# Mutating a nanobody against PhnH

The starting design was a 113-residue nanobody modelled against PhnH, a protein of the phosphonate C-P lyase system from Hahellaceae. All structures and outcomes here are computed predictions, plausible but untested by experiment.

Target sequence: MNTMVSGLQDASTQAQQIFRNILGAMAEPGRLFQLDKLDGPAGLNSATWQSCLALADLDTNIWIEPAVRTPQALDALRFHTGCRYTEQAEDADFAIASSNLSTPLSTFKQGSDEYPDRSCTLIVQVSDLTRGQRLRLTGPGIQSERTITIADISPDWVAQLQFNRKAFPCGIDLILTSGELLMALPRTTQITLINECASKETTCTSQ

Starting nanobody: EVQLVESGGGVVQPGGSLRLSCVASRITSSLQIAAWYRQTPGNQRDWLATILRGDRTEYADSVKGRFTVSRDNAKNTVYLQMNSLRPEDTALYYCRDFSYQYWGQGTLVTVSS

Modelled complex:
Amino acid sequence: MNTMVSGLQDASTQAQQIFRNILGAMAEPGRLFQLDKLDGPAGLNSATWQSCLALADLDTNIWIEPAVRTPQALDALRFHTGCRYTEQAEDADFAIASSNLSTPLSTFKQGSDEYPDRSCTLIVQVSDLTRGQRLRLTGPGIQSERTITIADISPDWVAQLQFNRKAFPCGIDLILTSGELLMALPRTTQITLINECASKETTCTSQ
Amino acid sequence: EVQLVESGGGVVQPGGSLRLSCVASRITSSLQIAAWYRQTPGNQRDWLATILRGDRTEYADSVKGRFTVSRDNAKNTVYLQMNSLRPEDTALYYCRDFSYQYWGQGTLVTVSS
């Protein structure tokens, strides 16, 4: 018997724990948090699924990038959270995407000067948070700097995050997920590419 | 500030073994999520192995079966056991903590006859 994907078994305690991890991630950008493993519907990794279970409710509009959208994910989200699906990225309170998202970040709800918190939270499912392109983070919640890695991101994606920061107090906040791992990149975080080696065609002798 | 200190590097002949250690100096809960990397001159830093909470591990194909990552929580230490070493394993080896994204300064491993 193949039934609806499971939600939280002890919803009060488990949702509170997940919420505390997300708050911690937002408070200290780039810190990596490991959630308990909970299998999500097709298209959503464990950390994305749990974030939705902890954060989405009846008043939440969710957009999912077509590349990761599945009927099982839509059904599971509606069943467990009561949220509404939207076809329009600009209407989303939460958006779920891959690192290959072609939609400009400025398309999502940015908030307003009076209510900057009325913005989209973008959950980006990346292939790996333990390897890949190195990025330097600075800003609120970071003592001096923090160096993170994210697999399979482009320089254009990083440039959009830098532009998003310039919209402060408006903009969007990001949650990055891989498996049961998550970290956050709030709109206030300064992000810089670390150029380890220019290319294989040139010698990296400055190391 | 937390410092990660790698040790155990040295010179070894091909086919030999070494055990690297990584100790976090100031946070007893550090190294719950940790990884090892290596780097040769002129190249990018290569991921080797990751250890997660619950001692779940992942390895790069190039070292799977030869290298083992492990942890001793009582000592706040992560290890990399390297067996069947080859000349191409010569590199500077780095430890990393993910909870706060600390990187060590590295320990040199040289495999030569």

Residues are numbered sequentially along each chain, not by an antibody scheme. The binder's CDR3 loop, from Arg96 to Gln101, lay across the target's loop residues Gly30 to Leu32 and Thr130 and its strand from Arg146 to Thr149. Ile33 in CDR1 and Arg53 in CDR2 met target Gln34, while CDR2's Leu52 touched target Leu181 and Arg56 formed a salt bridge with target Glu180. The framework joined in through Tyr37, Trp47 and Trp103, and its Arg45 sat near a like charge, target Arg134.

Mutant 1. Changing arginine 96 to phenylalanine in CDR3 made the nanobody a far poorer predicted binder than the starting design. The arginine had hydrogen-bonded to target Thr149 and the backbone of target Thr130. A phenyl ring can make neither bond, which may be why the mutant could not be placed reliably on the target.

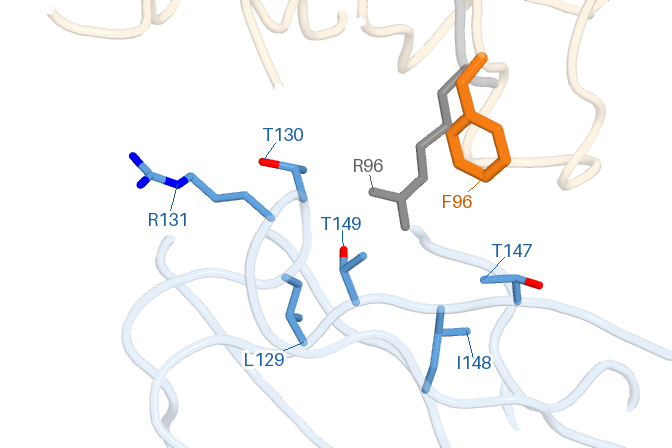
Arginine 96 (gray) to phenylalanine (orange), with target residues including Thr130 and Thr149 in blue. Here and below, any dashes link polar atoms that lie close in one sampled model; a bond that most other predictions lack is treated as absent in the text.

Mutant 2. With tyrosine 100 changed to leucine in CDR3, the binder was expected to fall far short of the running best. The tyrosine had rested against target Arg31, its backbone bonding to target Arg146. The mutant's binding position was uncertain, hinting that a flat ring against the arginine helped seat the loop.

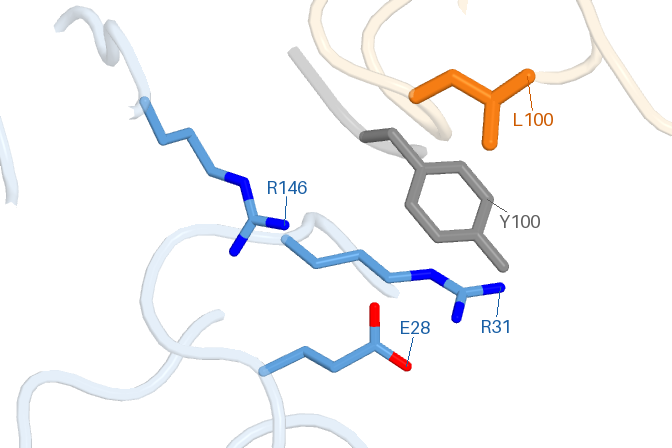
Tyrosine 100 to leucine, beside target Glu28, Arg31 and Arg146.

Mutant 3. Mutating tyrosine 100 to arginine made the modelled interaction weaker. The ring's contact with target Arg31 gave way to two neighbouring positive charges, so repulsion probably added to the lost packing.

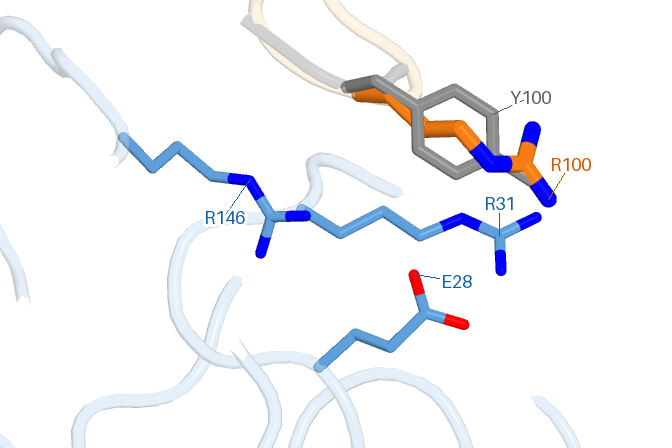
Tyrosine 100 to arginine, beside target Glu28, Arg31 and Arg146.

Mutant 4. Changing glutamine 101 to tyrosine in CDR3 gave a much poorer predicted binder. The glutamine had hydrogen-bonded to the backbone of target Gly30 while lying against target Arg146 and Ile148. No dependable complex emerged, perhaps because a rigid ring could not follow the slender amide between loop and strand.

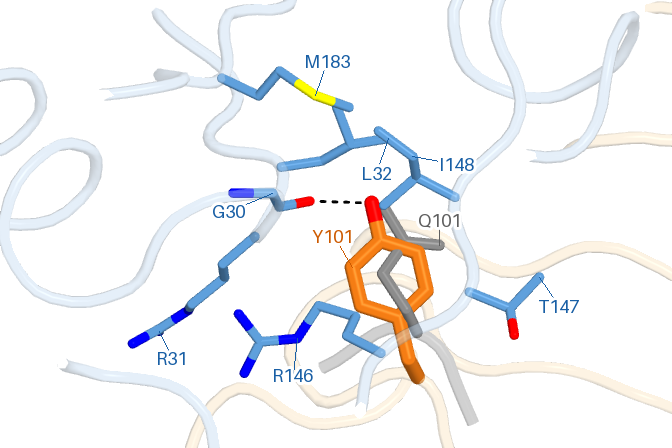
Glutamine 101 to tyrosine, among target Gly30, Arg146 and Ile148.

Mutant 5. Carrying both arginine 56 to lysine and glutamine 101 to leucine, the binder was predicted to trail the running best badly. Lys56 kept the salt bridge to target Glu180, while Leu101 touched target Arg31 and Arg146 but could not bond to Gly30. The nanobody shifted, its Arg96 losing target Thr130 and Thr149 as its Thr50 picked up Thr130. The missing amide seems the likelier cause, though neither mutation was tested alone.

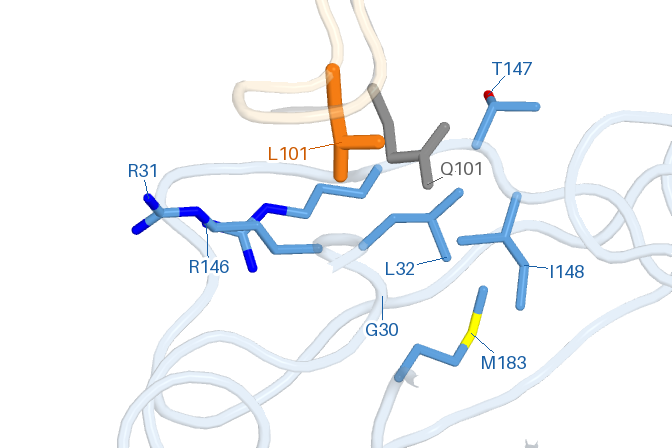
Glutamine 101 to leucine, among target Gly30, Arg31 and Arg146.

Mutant 6. Mutating glutamine 101 to glutamate made the computed interaction far weaker. Glutamate has nearly the same shape but cannot donate a hydrogen bond, and it left target Gly30 to rest on target Thr147. Binder Arg96, Phe98 and Ser99 also lost hydrogen bonds, suggesting that the amide had held much of CDR3 in place.

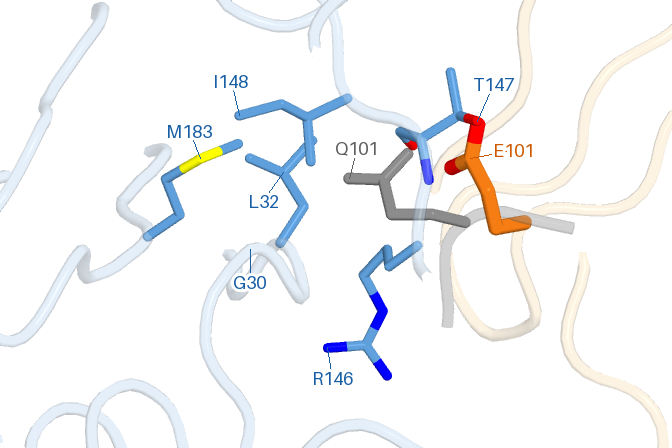
Glutamine 101 to glutamate, near target Gly30, Thr147 and Ile148.

Mutant 7. Changing isoleucine 33 to phenylalanine in CDR1 produced a better predicted binder. Isoleucine had reached only target Gln34, whereas the ring also covered target Leu32 and Leu181, and binder Leu52 now met Gln34. Burying the two target leucines plausibly supplied the gain. This mutant became the running best.

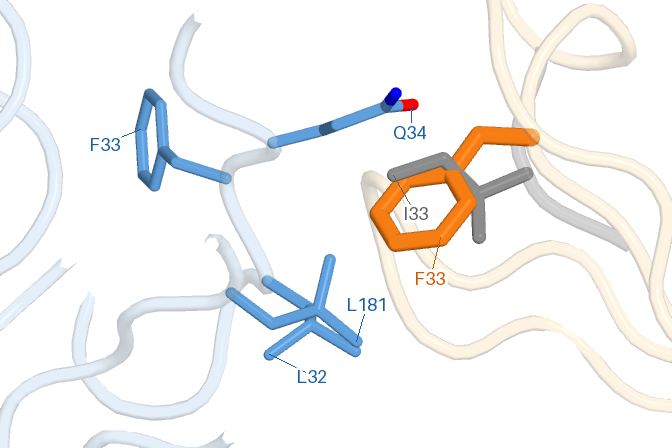
Isoleucine 33 to phenylalanine, facing target Leu32, Gln34 and Leu181.

Mutant 8. With arginine 53 changed to lysine in CDR2, the binder was expected to track the running best closely. Lysine kept the packing and its own backbone's bond to target Gln34, losing only a bond to that residue's backbone, which apparently mattered little. Arg53 stayed.

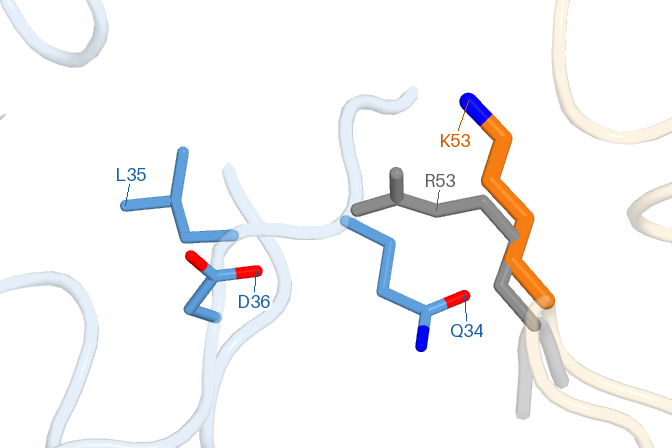
Arginine 53 to lysine, alongside target Gln34, Leu35 and Asp36.

Mutant 9. Mutating leucine 52 to isoleucine in CDR2 made the predicted interaction much weaker. Both isomers lay against target Gln34, so the contacts did not explain the drop. Isoleucine branches closer to the backbone, which may have been awkward here.

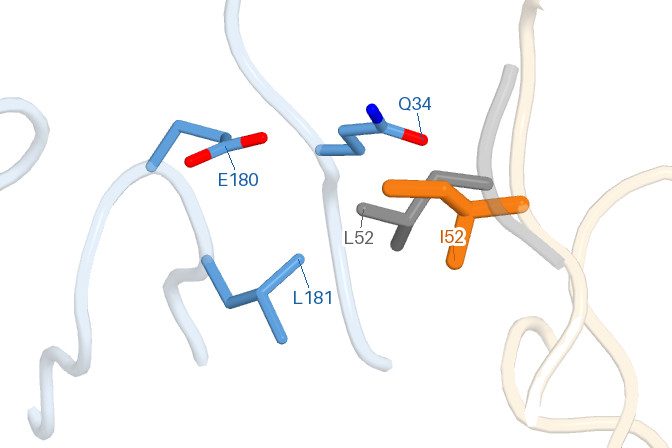
Leucine 52 to isoleucine, near target Gln34, Glu180 and Leu181.

Mutant 10. Changing the binder's phenylalanine 33 to tyrosine made it a far poorer binder in the model. Tyrosine added a hydrogen bond to the backbone of target Leu32, and binder Glu58 gained a salt bridge to target Arg131. However, the ring left target Leu181, and binder Leu52 left target Gln34. The new polar contacts seemingly could not repay the lost packing.

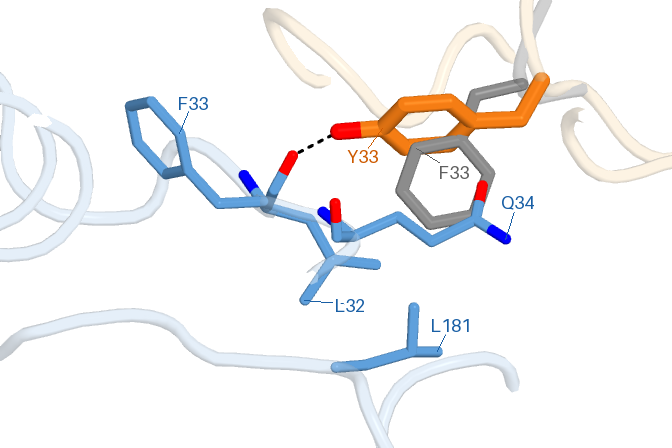
Binder phenylalanine 33 to tyrosine, facing target Leu32, Gln34 and Leu181.

Mutant 11. With phenylalanine 98 to arginine and tyrosine 100 to alanine together in CDR3, the binder was predicted to do far worse than the running best. Phe98 had nestled against target Leu32 and Thr130, and Tyr100 against target Arg31. Without both rings the model found no trustworthy placement, and the blame could not be divided.

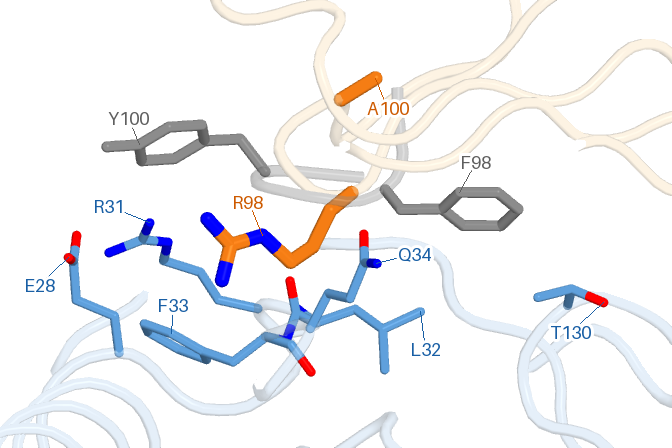
Phenylalanine 98 to arginine and tyrosine 100 to alanine, laid onto the earlier design's pose beside target Arg31, Leu32 and Thr130.

Mutant 12. Mutating phenylalanine 98 to isoleucine weakened the modelled interaction. Isoleucine still touched target Leu32 and Thr130, but the backbone-to-backbone bond with Leu32 passed from binder position 98 to Ser99. Binder Tyr100 traded its bond to target Arg146 for one to Arg31, and binder Phe33 lost Leu32. That looser cover of Leu32 may have been the cost.

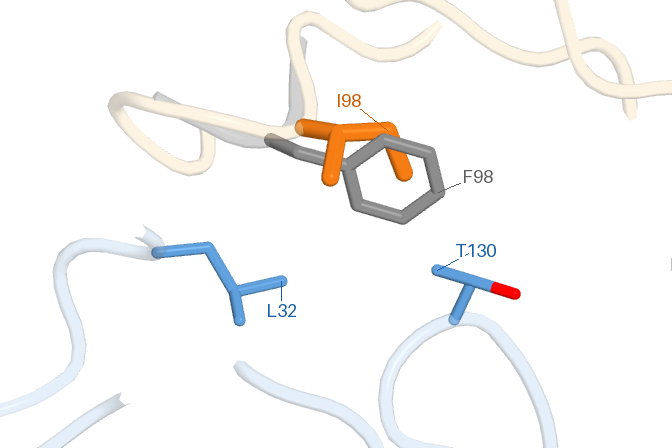
Phenylalanine 98 to isoleucine, with target Leu32 and Thr130.

Mutant 13. Changing arginine 53 to proline gave a poorer predicted binder. Proline still touched target Gln34 but made neither of arginine's hydrogen bonds, as fits a residue with no backbone NH or polar side chain. The disturbance appeared to spread: binder Phe33 and Leu52 lost Gln34, and Arg56 lost its salt bridge to target Glu180.

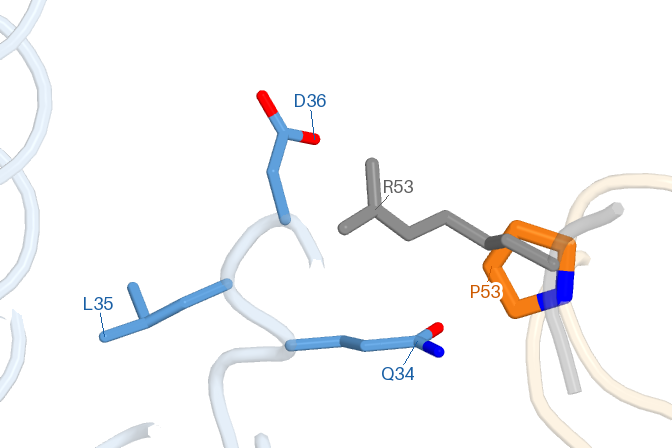
Arginine 53 to proline, alongside target Gln34, Leu35 and Asp36.

Mutant 14. With leucine 52 changed to phenylalanine, the nanobody was expected to outbind the running best. The ring spanned target Gln34 and Leu181, where leucine had by now reached only Gln34. This broader packing presumably outweighed the loss of binder Arg53's bond to the Gln34 backbone. Phe52 joined Phe33 in the running best.

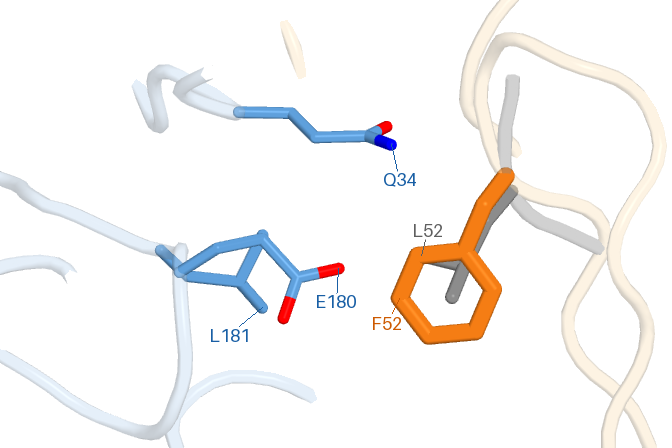
Leucine 52 to phenylalanine, near target Gln34, Glu180 and Leu181.

Mutant 15. Mutating phenylalanine 52 to valine made the computed interaction far weaker. Valine merely grazed target Gln34 and missed Leu181, and binder Arg53 stopped packing against Gln34. It was probably too short, and it shares isoleucine's early branch.

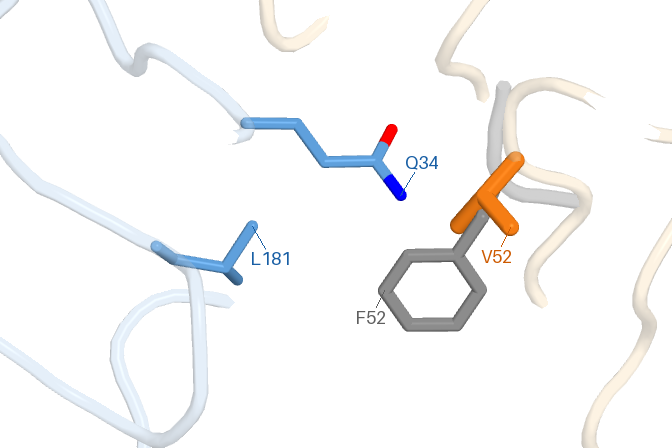
Phenylalanine 52 to valine, near target Gln34 and Leu181.

Mutant 16. Combining phenylalanine 52 to leucine with serine 99 to arginine gave a much poorer predicted binder. The first mutation undid the gain of mutant 14, giving up target Leu181. The second put a positive charge in CDR3 beside target Arg31, where serine's backbone had made a hydrogen bond, and likely deepened the loss.

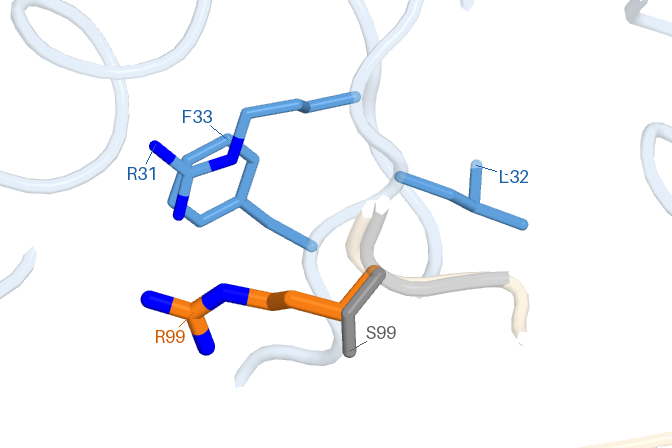
Serine 99 to arginine, beside target Arg31 and Leu32.

Mutant 17. Carrying serine 29 to phenylalanine and phenylalanine 98 to leucine, the nanobody was predicted to outbind the running best. Position 29, in CDR1, made no lasting target contact before or after. Leu98 kept the packing on target Leu32 and Thr130, while binder Ser99 switched its backbone bond from target Arg31 to Leu32. Isoleucine had caused that same switch and fared worse, so the switch alone did not explain the gain. Both mutations were kept, and neither can be credited separately.

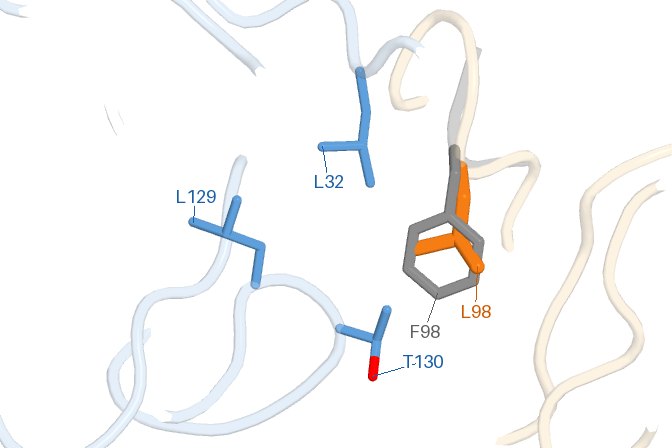
Phenylalanine 98 to leucine, with target Leu32, Leu129 and Thr130.

The best design overall was mutant 17, predicted to bind far better than the start. It carried serine 29 to phenylalanine, isoleucine 33 to phenylalanine, leucine 52 to phenylalanine and phenylalanine 98 to leucine.

Final nanobody: EVQLVESGGGVVQPGGSLRLSCVASRITFSLQFAAWYRQTPGNQRDWLATIFRGDRTEYADSVKGRFTVSRDNAKNTVYLQMNSLRPEDTALYYCRDLSYQYWGQGTLVTVSS

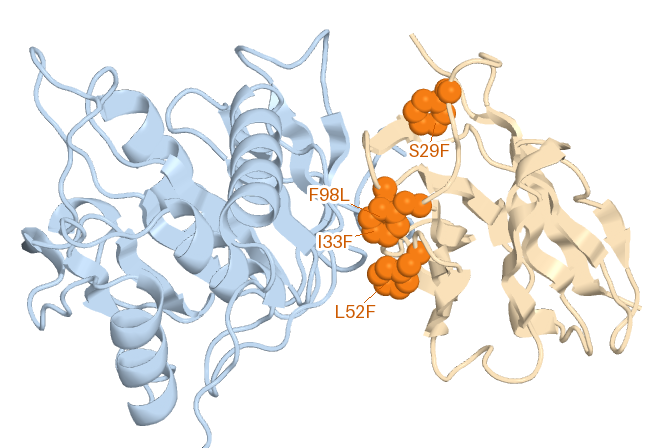
The final complex, with the target pale blue, the binder pale orange and the side chains that differ from the start as orange spheres.

The predictions favored phenylalanine at binder positions 33 and 52, together covering the target's Leu32, Gln34 and Leu181. Position 98 suited a hydrophobic side chain against target Leu32 and Thr130, either phenylalanine or, alongside Phe29, leucine. Elsewhere in CDR3 they favored the original residues: Arg96 bonding to target Thr130 and Thr149, Tyr100 lying on target Arg31, and Gln101 offering its amide to target Gly30. Position 53 accepted arginine or lysine, both of which kept a backbone bond to target Gln34.

On the binder, the predictions argued against arginine at 99 or 100 next to the target's Arg31, a hydroxyl on the ring at 33, proline at 53, and side chains that branch close to the backbone at 52 or 98. Overall, they favored fuller cover of the target's leucine patch with the polar anchors of CDR3 left in place.